The binder covered a run of strands on a NUDIX hydrolase from Nocardioidaceae, along with neighbouring loops and the edge of a helix. This surface mixed aromatic and aliphatic side chains with histidines and patches of acidic residues.

Target sequence: MVSSEGVSASTEWLVHGERSIYRSRWVDVRLADVEAPDGERFEHHVLRMQRVAVAVVVNEQRDQVLMLKRHRFIDGSWGWEVPVGIVEPGEESLRTAAREVLEETGWSPGQMTRLVEFQPAIGIADTPHEVFLAVGAEHVGEPTDITEAQDVAWVPVGDLLAMVNDGRVRDGATLVAVLHLLASRAGA

The starting design was a 64-residue minibinder that met this surface with two helices and the loop between them.

Starting sequence: MLTKEEKLSRLRYKIDNVLQIIEYVLSLPDGEEDGLSKKDKREIVEVLLKDIKRYEKEYEEVEK

Folding the sequences together gives this model.
């Protein structure tokens, strides 16, 4: 029996088309005309958003990571995040990462290299997130993006796992970035 | 031809999918000039709630 020709593996979905049910500059909520692996055809909701760049900036010694901290007034906790930005049409993700570091922290990062890509909610949304690493940065001024009260700090890499374990790092993109950094150091 | 239980299972799946999108959208920070605005979130939720109400009605009809 030929199961691969014209019909995918037993778990593959087929998409016959999509239509938008809400669209703005930043988001497109769609209904996809799908054929599930059981052969049933129906409309499936899908969220389509922009590509995102995530920046992990370490100092030259690689023992500190540039982070943003936010007080969460409702439960009195602190949340620590790395710089993150939406990739604009026509902009390379690497350039977005560097720009967001400068805008959010006032530091100009060194040369960036790509580490990993992920989807934060792959079952419902297409919004690829790319993580970049820079070694070294120069302080060039104050952040130009002064939205909600965020402090800029260099966080010891040795503290990161404890911060993950006790919930001071909860942001999904930051978790991926920090844990990838920690895992890469262990394998080195 | 789907059985009754298969129809109910498919409707639960569709409702769960829409609820997950609502939760994800509401969990994102509000954008000002770039990113998902409060207006976007409100309009998305309104559109999606209409779909949920339709699926819930279909569920009740199949369940009977």
């Amino acid at each position: 029996m030929v199961s691969s020709e014209g019909v995918s593996a037993s778990t593959e979905w087929l998409v016959h088309g999509e239509r938008s049910i809400y669209r703005s500059r930043w988001v497109d909520v769609r209904l996809a005309d799908v054929e599930a692996p059981d052969g049933e055809r129906f409309e499936h909701h899908v969220l389509r958003m922009q590509r995102v760049a995530v920046a992990v900036v370490v100092n030259e010694q690689r023992d500190q990571v540039l982070m943003l901290k936010r007080h969460r007034f409702i439960d009195g906790s602190w949340g620590w995040e790395v710089p993150v930005g939406i990739v604009e049409p026509g902009e390379e993700s690497l350039r977005t990462a560097a720009r967001e570091v400068l805008e959010e922290t006032g530091w100009s990062p060194g040369q960036m290299t790509r580490l990993v890509e992920f989807q934060p909610a792959i079952g419902i949304a297409d919004t690829p997130h790319e993580v970049f690493l820079a070694v070294g940065a120069e302080h060039v001024g104050e952040p130009t993006d002064i939205t909600e009260a965020q402090d800029v700090a260099w966080v010891p890499v040795g503290d990161l796992l404890a911060m993950v374990n006790d919930g001071r790092v909860r942001d999904g993109a930051t978790l991926v970035a920090v844990l990838h950094l920690l895992a890469s150091r262990a394998g080195a | 031809m789907l059985t009754k239980e298969e129809k109910l299972s498919r409707l639960r799946y569709k409702i769960d999918n829409v609820l997950q999108i609502i939760e994800y959208v509401l969990s994102l920070p509000d954008g000002e000039e770039d990113g998902l605005s409060k207006k976007d979130k409100r309009e998305i939720v309104e559109v999606l709630l209409k779909d949920i109400k339709r699926y819930e009605k279909e569920y009740e009809e199949v369940e009977k």

All structures and outcomes described here were predicted by computation, and none was measured. Target residues are labelled as such, and all others belong to the binder. Each mutant was made from and compared with the template, the best design up to that point.

## Mutant 1: Glu6Tyr

Glu6, in the first helix, had no stable contact with the target. With Glu6Tyr, predicted binding was enhanced, and this mutant became the template. Tyr6 hydrogen-bonded to target Asp38 and Glu40 and rested against the latter, which also gained a salt bridge to Arg10 and lost contact with Leu2. The benefit may have come from the new bonds or from removing a negative charge near an acidic patch.

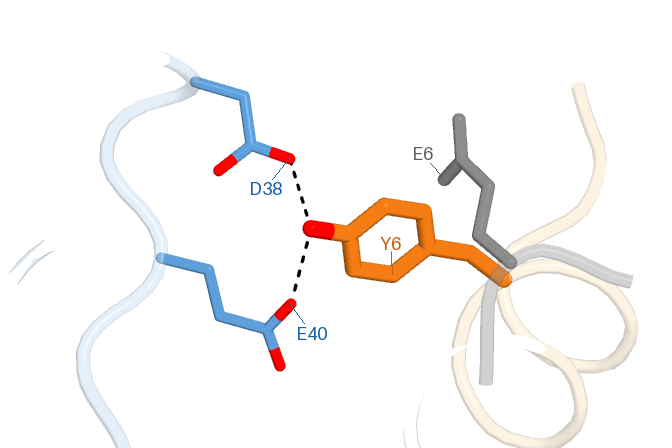
Glu6Tyr beside target Asp38 and Glu40, with the old side chain gray, the new one orange and target residues blue. In every panel, a dashed line is a polar contact in that particular model; the text follows the consensus of the predictions, so the two can differ.

## Mutant 2: Tyr6Thr/Leu36Met

Tyr6 bonded to target Asp38 and Glu40, while Leu36, in the loop, lay against target Val27. When the binder took on Tyr6Thr/Leu36Met, its modelled engagement was preserved, and the template stood. Thr6 made no lasting contact, but Met36 touched target Val27 and Met49, and Asp40 also reached target Val27. Either these gains offset the loss of tyrosine, or position 6 mainly needed to shed its acid.

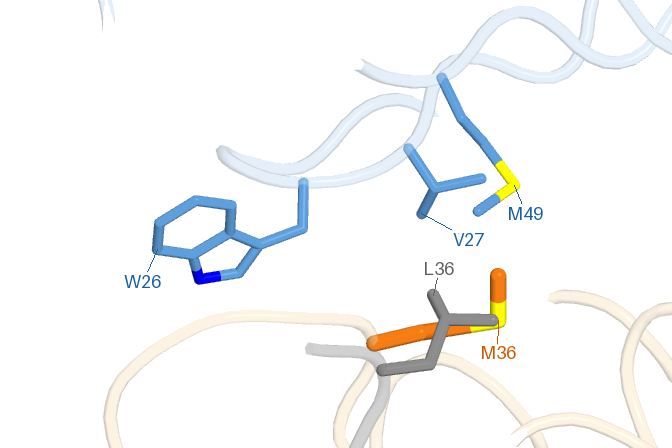
Leu36Met with target Trp26, Val27 and Met49.

## Mutant 3: Glu33Arg/Ile44Thr

Glu33 only grazed target Trp26, whereas Ile44, in the second helix, nestled against target Tyr22, Val27 and Val29. Predicted binding went down sharply with Glu33Arg/Ile44Thr, and the pair was discarded. No reliable bound structure emerged. A smaller, polar threonine probably suited this hydrophobic patch poorly, although the arginine may have contributed.

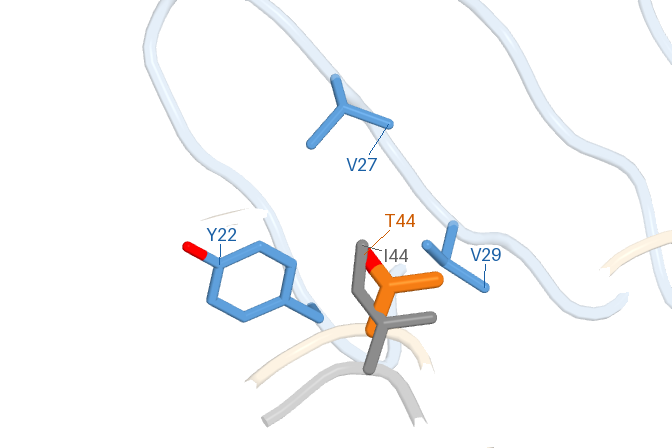
Ile44Thr with target Tyr22, Val27 and Val29.

## Mutant 4: Arg10Lys/Tyr24Gln

Arg10 formed salt bridges with target Asp38 and Glu40 and touched target Phe42. Further along the first helix, Tyr24 covered target Leu47, Ala121 and Ile124. Arg10Lys/Tyr24Gln brought a large predicted affinity loss and was dropped. The binder could not be placed with confidence. Since lysine kept the charge, losing the aromatic ring seemed the likelier cause, though neither edit was tested alone.

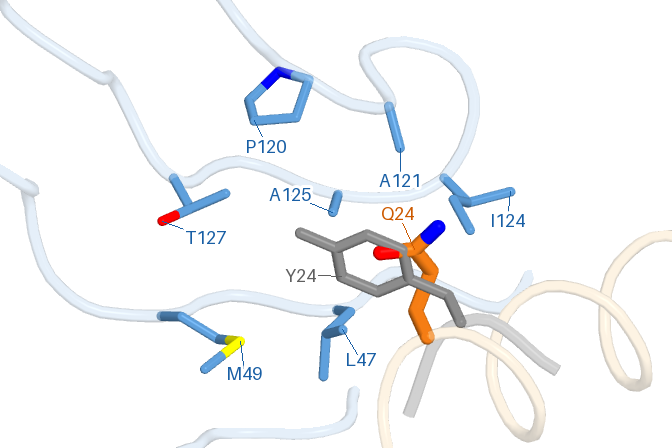
Tyr24Gln among target residues including Leu47, Ala121 and Ile124.

## Mutant 5: Asp34Asn

Asp34, in the loop, brushed target Trp26 and Ile86. With Asp34Asn, computed binding was preserved, and the template kept its aspartate. Asn34 leaned on target Trp26 and hydrogen-bonded to target Glu88. Neutralizing this position was apparently too little to make a difference.

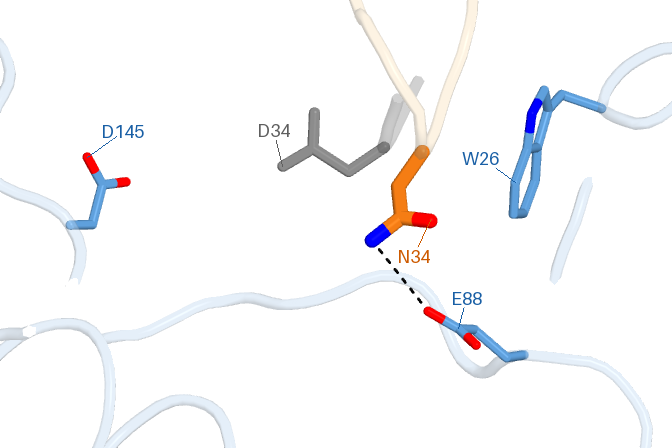
Asp34Asn with target Trp26, Glu88 and Asp145.

## Mutant 6: Asp34Lys/Asp40Glu

Asp34 still skimmed target Trp26 and Ile86, and Asp40, in the second helix, hydrogen-bonded to target Tyr22. Once the binder took on Asp34Lys/Asp40Glu, its predicted engagement was enhanced, and both edits entered the template.

Lys34 lay against target Trp26 and formed salt bridges with target Glu88 and Glu100, despite the nearby positive charge of target Arg99. The binder's Glu40 bonded to target Ser24. Pairing a cation with the target's acids plausibly achieved what neutral asparagine had not, but the two edits' shares remained unknown.

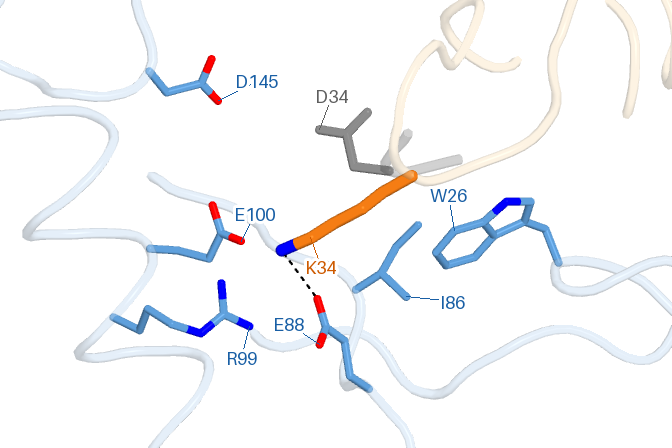
Asp34Lys among target residues including Trp26, Glu88, Arg99 and Glu100.

## Mutant 7: Lys14Ile/Leu36Ile

Lys14, in the first helix, rested on target Phe42, and Leu36 now touched target Trp26, Val27 and Met49. Modelled binding went up with Lys14Ile/Leu36Ile, and both edits were carried forward. Ile14 kept the same partner, while Ile36 retained only target Val27 and Met49, so the contacts did not explain the gain. An uncharged, hydrophobic side chain may have been a better neighbour for target Phe42.

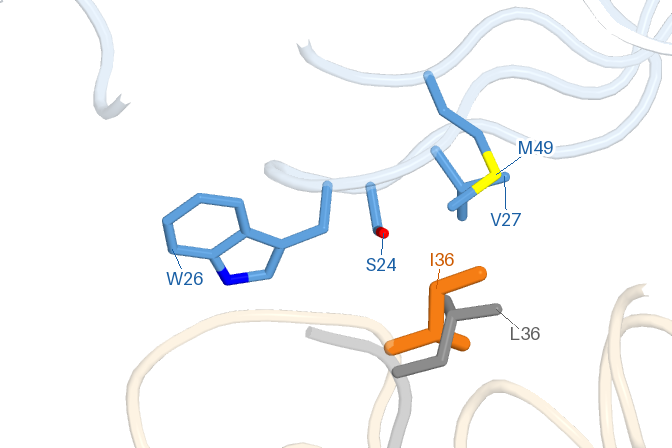
Leu36Ile with target Ser24, Trp26, Val27 and Met49.

## Mutant 8: Asp51Ser

Asp51, in the second helix, lay against target His45 and hydrogen-bonded to it. Asp51Ser registered a predicted affinity loss and was not kept. Ser51 retained the hydrogen bond but not the packing, and Asn17 lost its bonds to target His44 and the backbone of target His45. The aspartate seemed to support a polar network involving both helices.

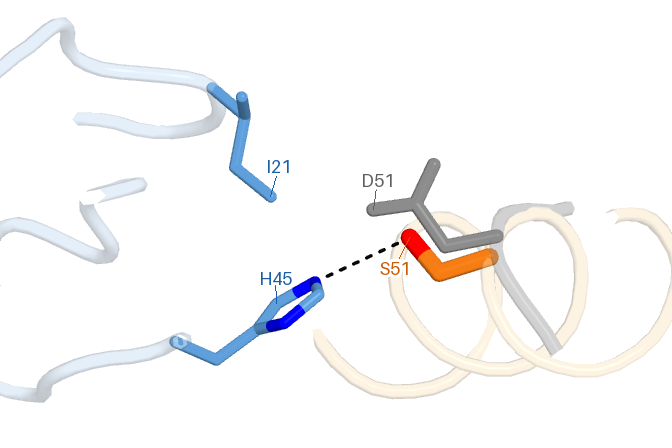
Asp51Ser with target Ile21 and His45.

## Mutant 9: Lys34Arg/Ile44Glu

Lys34 paired with target Glu88 and Glu100, and Ile44 sat on target Tyr22, Val27 and Val29. With Lys34Arg/Ile44Glu, predicted binding was greatly diminished, and the template was retained. The bound arrangement became uncertain. Arginine conserved the charge, so the likelier cost was stripping water from a carboxylate against a nonpolar patch. This echoed the threonine mutant, though both included a second edit.

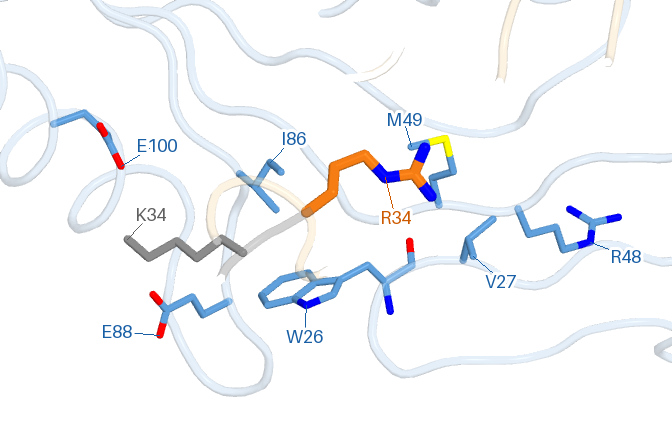
Lys34Arg, overlaid on the template's pose, among target residues including Trp26, Glu88 and Glu100.

## Mutant 10: Tyr13Phe/Tyr55Lys

Tyr13, in the first helix, contacted target Phe42 and His44 and hydrogen-bonded to the histidine. Tyr55, in the second, touched target His45. When the binder acquired Tyr13Phe/Tyr55Lys, its expected engagement was preserved, and neither edit was adopted. Phe13 kept the ring contacts without the bond, and Lys55 had no steady partner. Both lost interactions therefore appeared dispensable.

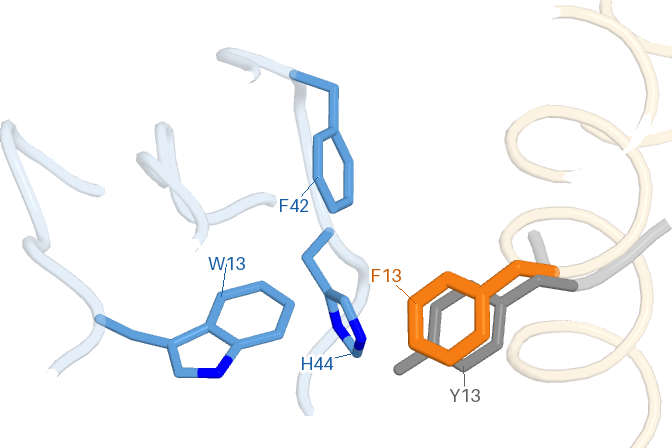
Tyr13Phe with target Trp13, Phe42 and His44.

## Mutant 11: Tyr13Phe

Tyr13Phe alone removed the hydroxyl from the residue that bonded to target His44. Predicted binding stayed put, as did the template. Phe13 lay against target Trp13, Phe42 and His44, suggesting that the ring did the useful work. A hydrogen bond can add little when water serves its partners equally well.

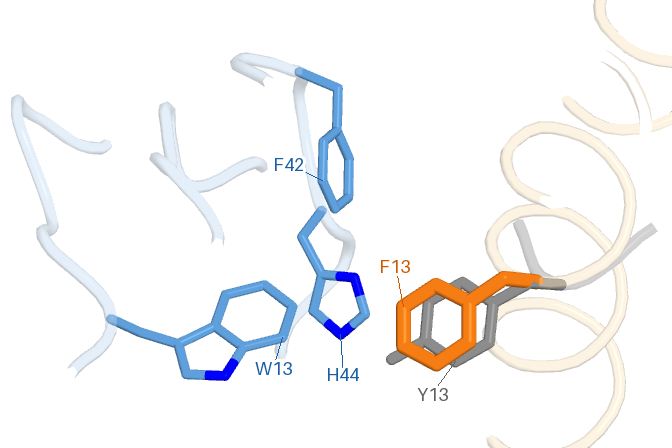
Tyr13Phe beside target Trp13, Phe42 and His44.

## Mutant 12: Leu28Asp/Glu40Tyr

Leu28, in the loop, touched target Met49, and the binder's Glu40 bonded to target Ser24. A steep affinity loss was predicted for Leu28Asp/Glu40Tyr, which was set aside. No dependable complex was obtained. A charge beside methionine, a bulky ring at a polar contact, or both could have been responsible.

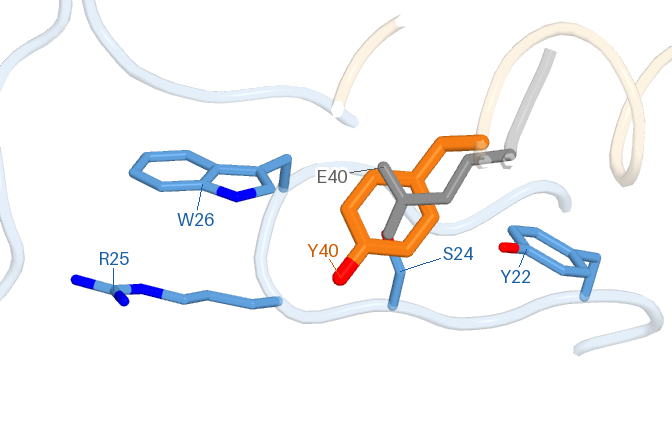
Glu40Tyr with target Tyr22, Ser24, Arg25 and Trp26.

## Mutant 13: Leu48Ile/Asp51Glu

Leu48, in the second helix, lightly touched target Ile21, Val29 and His45, while Asp51 bonded to that histidine. With Leu48Ile/Asp51Glu, computed binding was severely diminished, and the edits were rejected. Ile48 made the same faint contacts, but Glu51 lost the hydrogen bond and merely grazed target Ile21, Leu31 and His45. Its extra methylene probably displaced the carboxylate, although branching at position 48 might also have strained the helix.

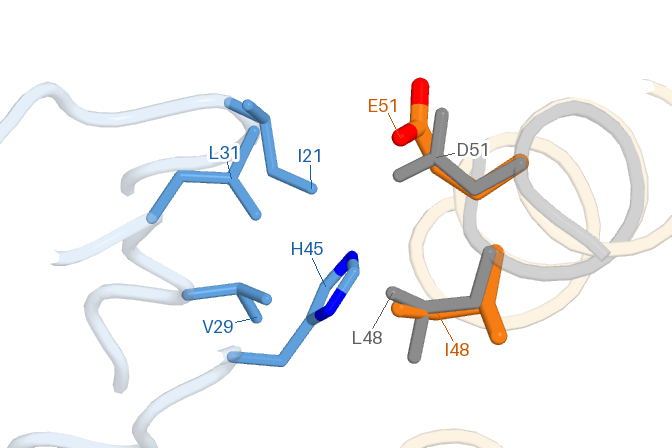
Leu48Ile/Asp51Glu with target Ile21, Val29, Leu31 and His45.

## Mutant 14: Tyr24Ile/Glu40Trp

Tyr24 spanned target Leu47, Ala121 and Ile124, and the binder's Glu40 reached target Ser24. When the binder took on Tyr24Ile/Glu40Trp, its modelled engagement was badly impaired, and the template stood. The mutant had no trustworthy placement. Hydrophobicity alone may not have replaced the broad tyrosine ring, or tryptophan may have crowded the serine's surroundings.

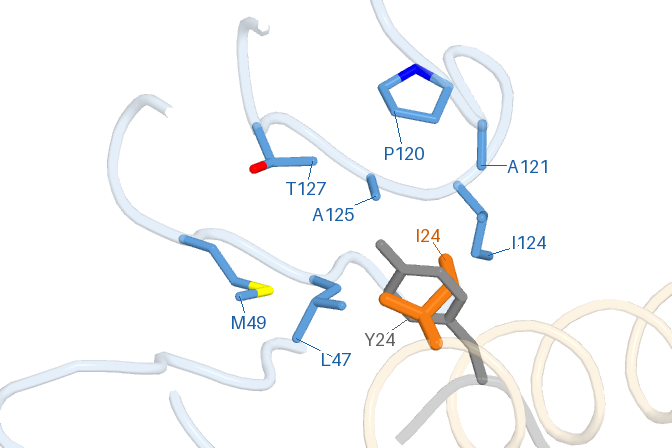
Tyr24Ile among target residues including Leu47, Ala121 and Ile124.

## Mutant 15: Tyr13Phe/Glu33Asp

Tyr13 rested on target Phe42 and His44, and Glu33 just reached target Trp26. Predicted binding held level with Tyr13Phe/Glu33Asp, leaving the template unchanged. Phe13 again traded its hydrogen bond for contact with target Trp13, and Asp33 remained marginal. Both conservative edits seemed to leave the essential packing intact.

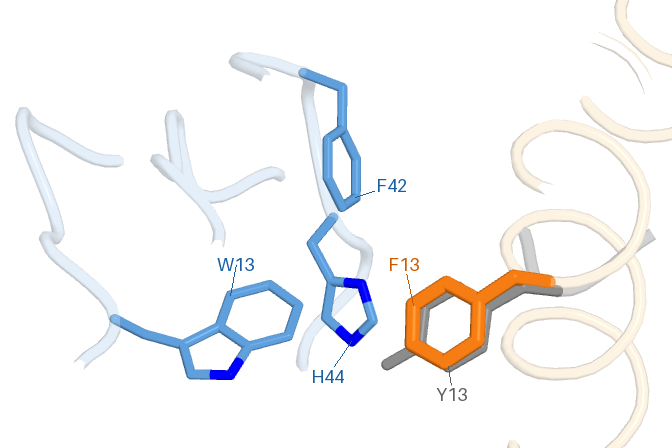
Tyr13Phe near target Trp13, Phe42 and His44.

## Mutant 16: Gly35Ala

Gly35, in the loop, made only glancing contact with target Trp26 and Ile86. Gly35Ala carried a large predicted affinity loss, so glycine stayed. The Ala35 backbone gained a hydrogen bond to target Trp26, but Lys34 lost its salt bridge to target Glu100, and Ile36 left target Met49. Glycine permits backbone angles that other residues resist, and it probably let the loop position both neighbours.

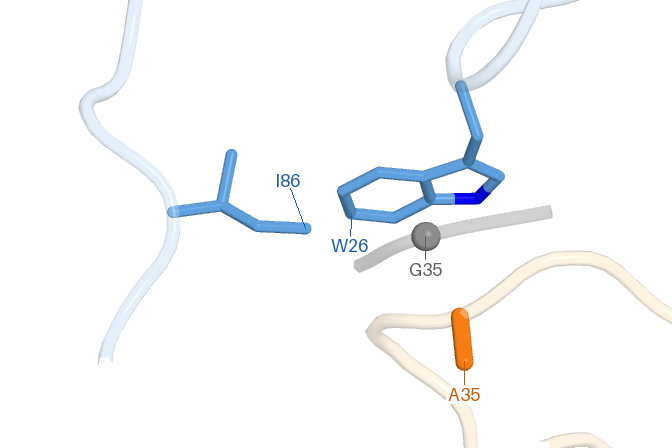
Gly35Ala with target Trp26 and Ile86.

## Mutant 17: Glu33Asp

Glu33 lay at the fringe of the interface, scarcely meeting target Trp26. With Glu33Asp alone, expected binding was preserved, and the edit was not adopted. Asp33 made the same slight contact, so the length of this acid appeared unimportant.

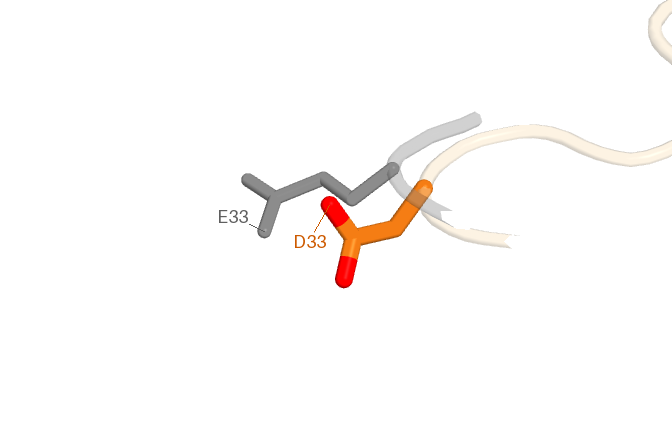
Glu33Asp, with no target residue near enough to be drawn.

## What the predictions favored

The best design was mutant 7, which carried Glu6Tyr/Lys14Ile/Asp34Lys/Leu36Ile/Asp40Glu. Its interface was modelled with confidence, and its predicted binding was far better than that of the starting design.

Final sequence: MLTKEYKLSRLRYIIDNVLQIIEYVLSLPDGEEKGISKKEKREIVEVLLKDIKRYEKEYEEVEK

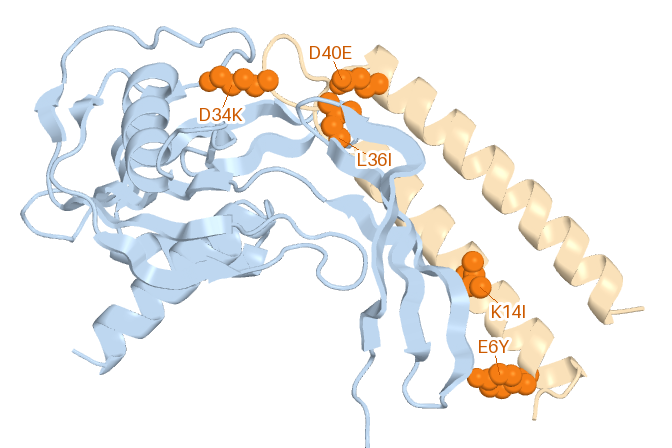
The final complex, with the target pale blue, the binder pale orange and side chains that differ from the start as orange spheres.

On the first helix, the predictions favored a neutral residue at position 6 and Arg10 facing target Asp38 and Glu40, with an aromatic ring at 13 and isoleucine at 14 against target Phe42. Asn17 and Asp51 held the target's His44 and His45. Nonpolar contacts ran through Ile21, Tyr24, Leu28, Ile36 and Ile44. In the loop, the favored arrangement was Lys34 near target Glu88 and Glu100, followed by Gly35. The Tyr13 hydroxyl, the Tyr55 ring and the length of the acid at 33 seemed to matter little.

The clearest edits to avoid were alanine at 35 and serine at 51, each unfavorable alone. On the less certain evidence of paired edits, the predictions also disfavored glutamate at 51, polar or charged residues at 28 and 44, loss of the ring at 24, and bulky aromatics at 40.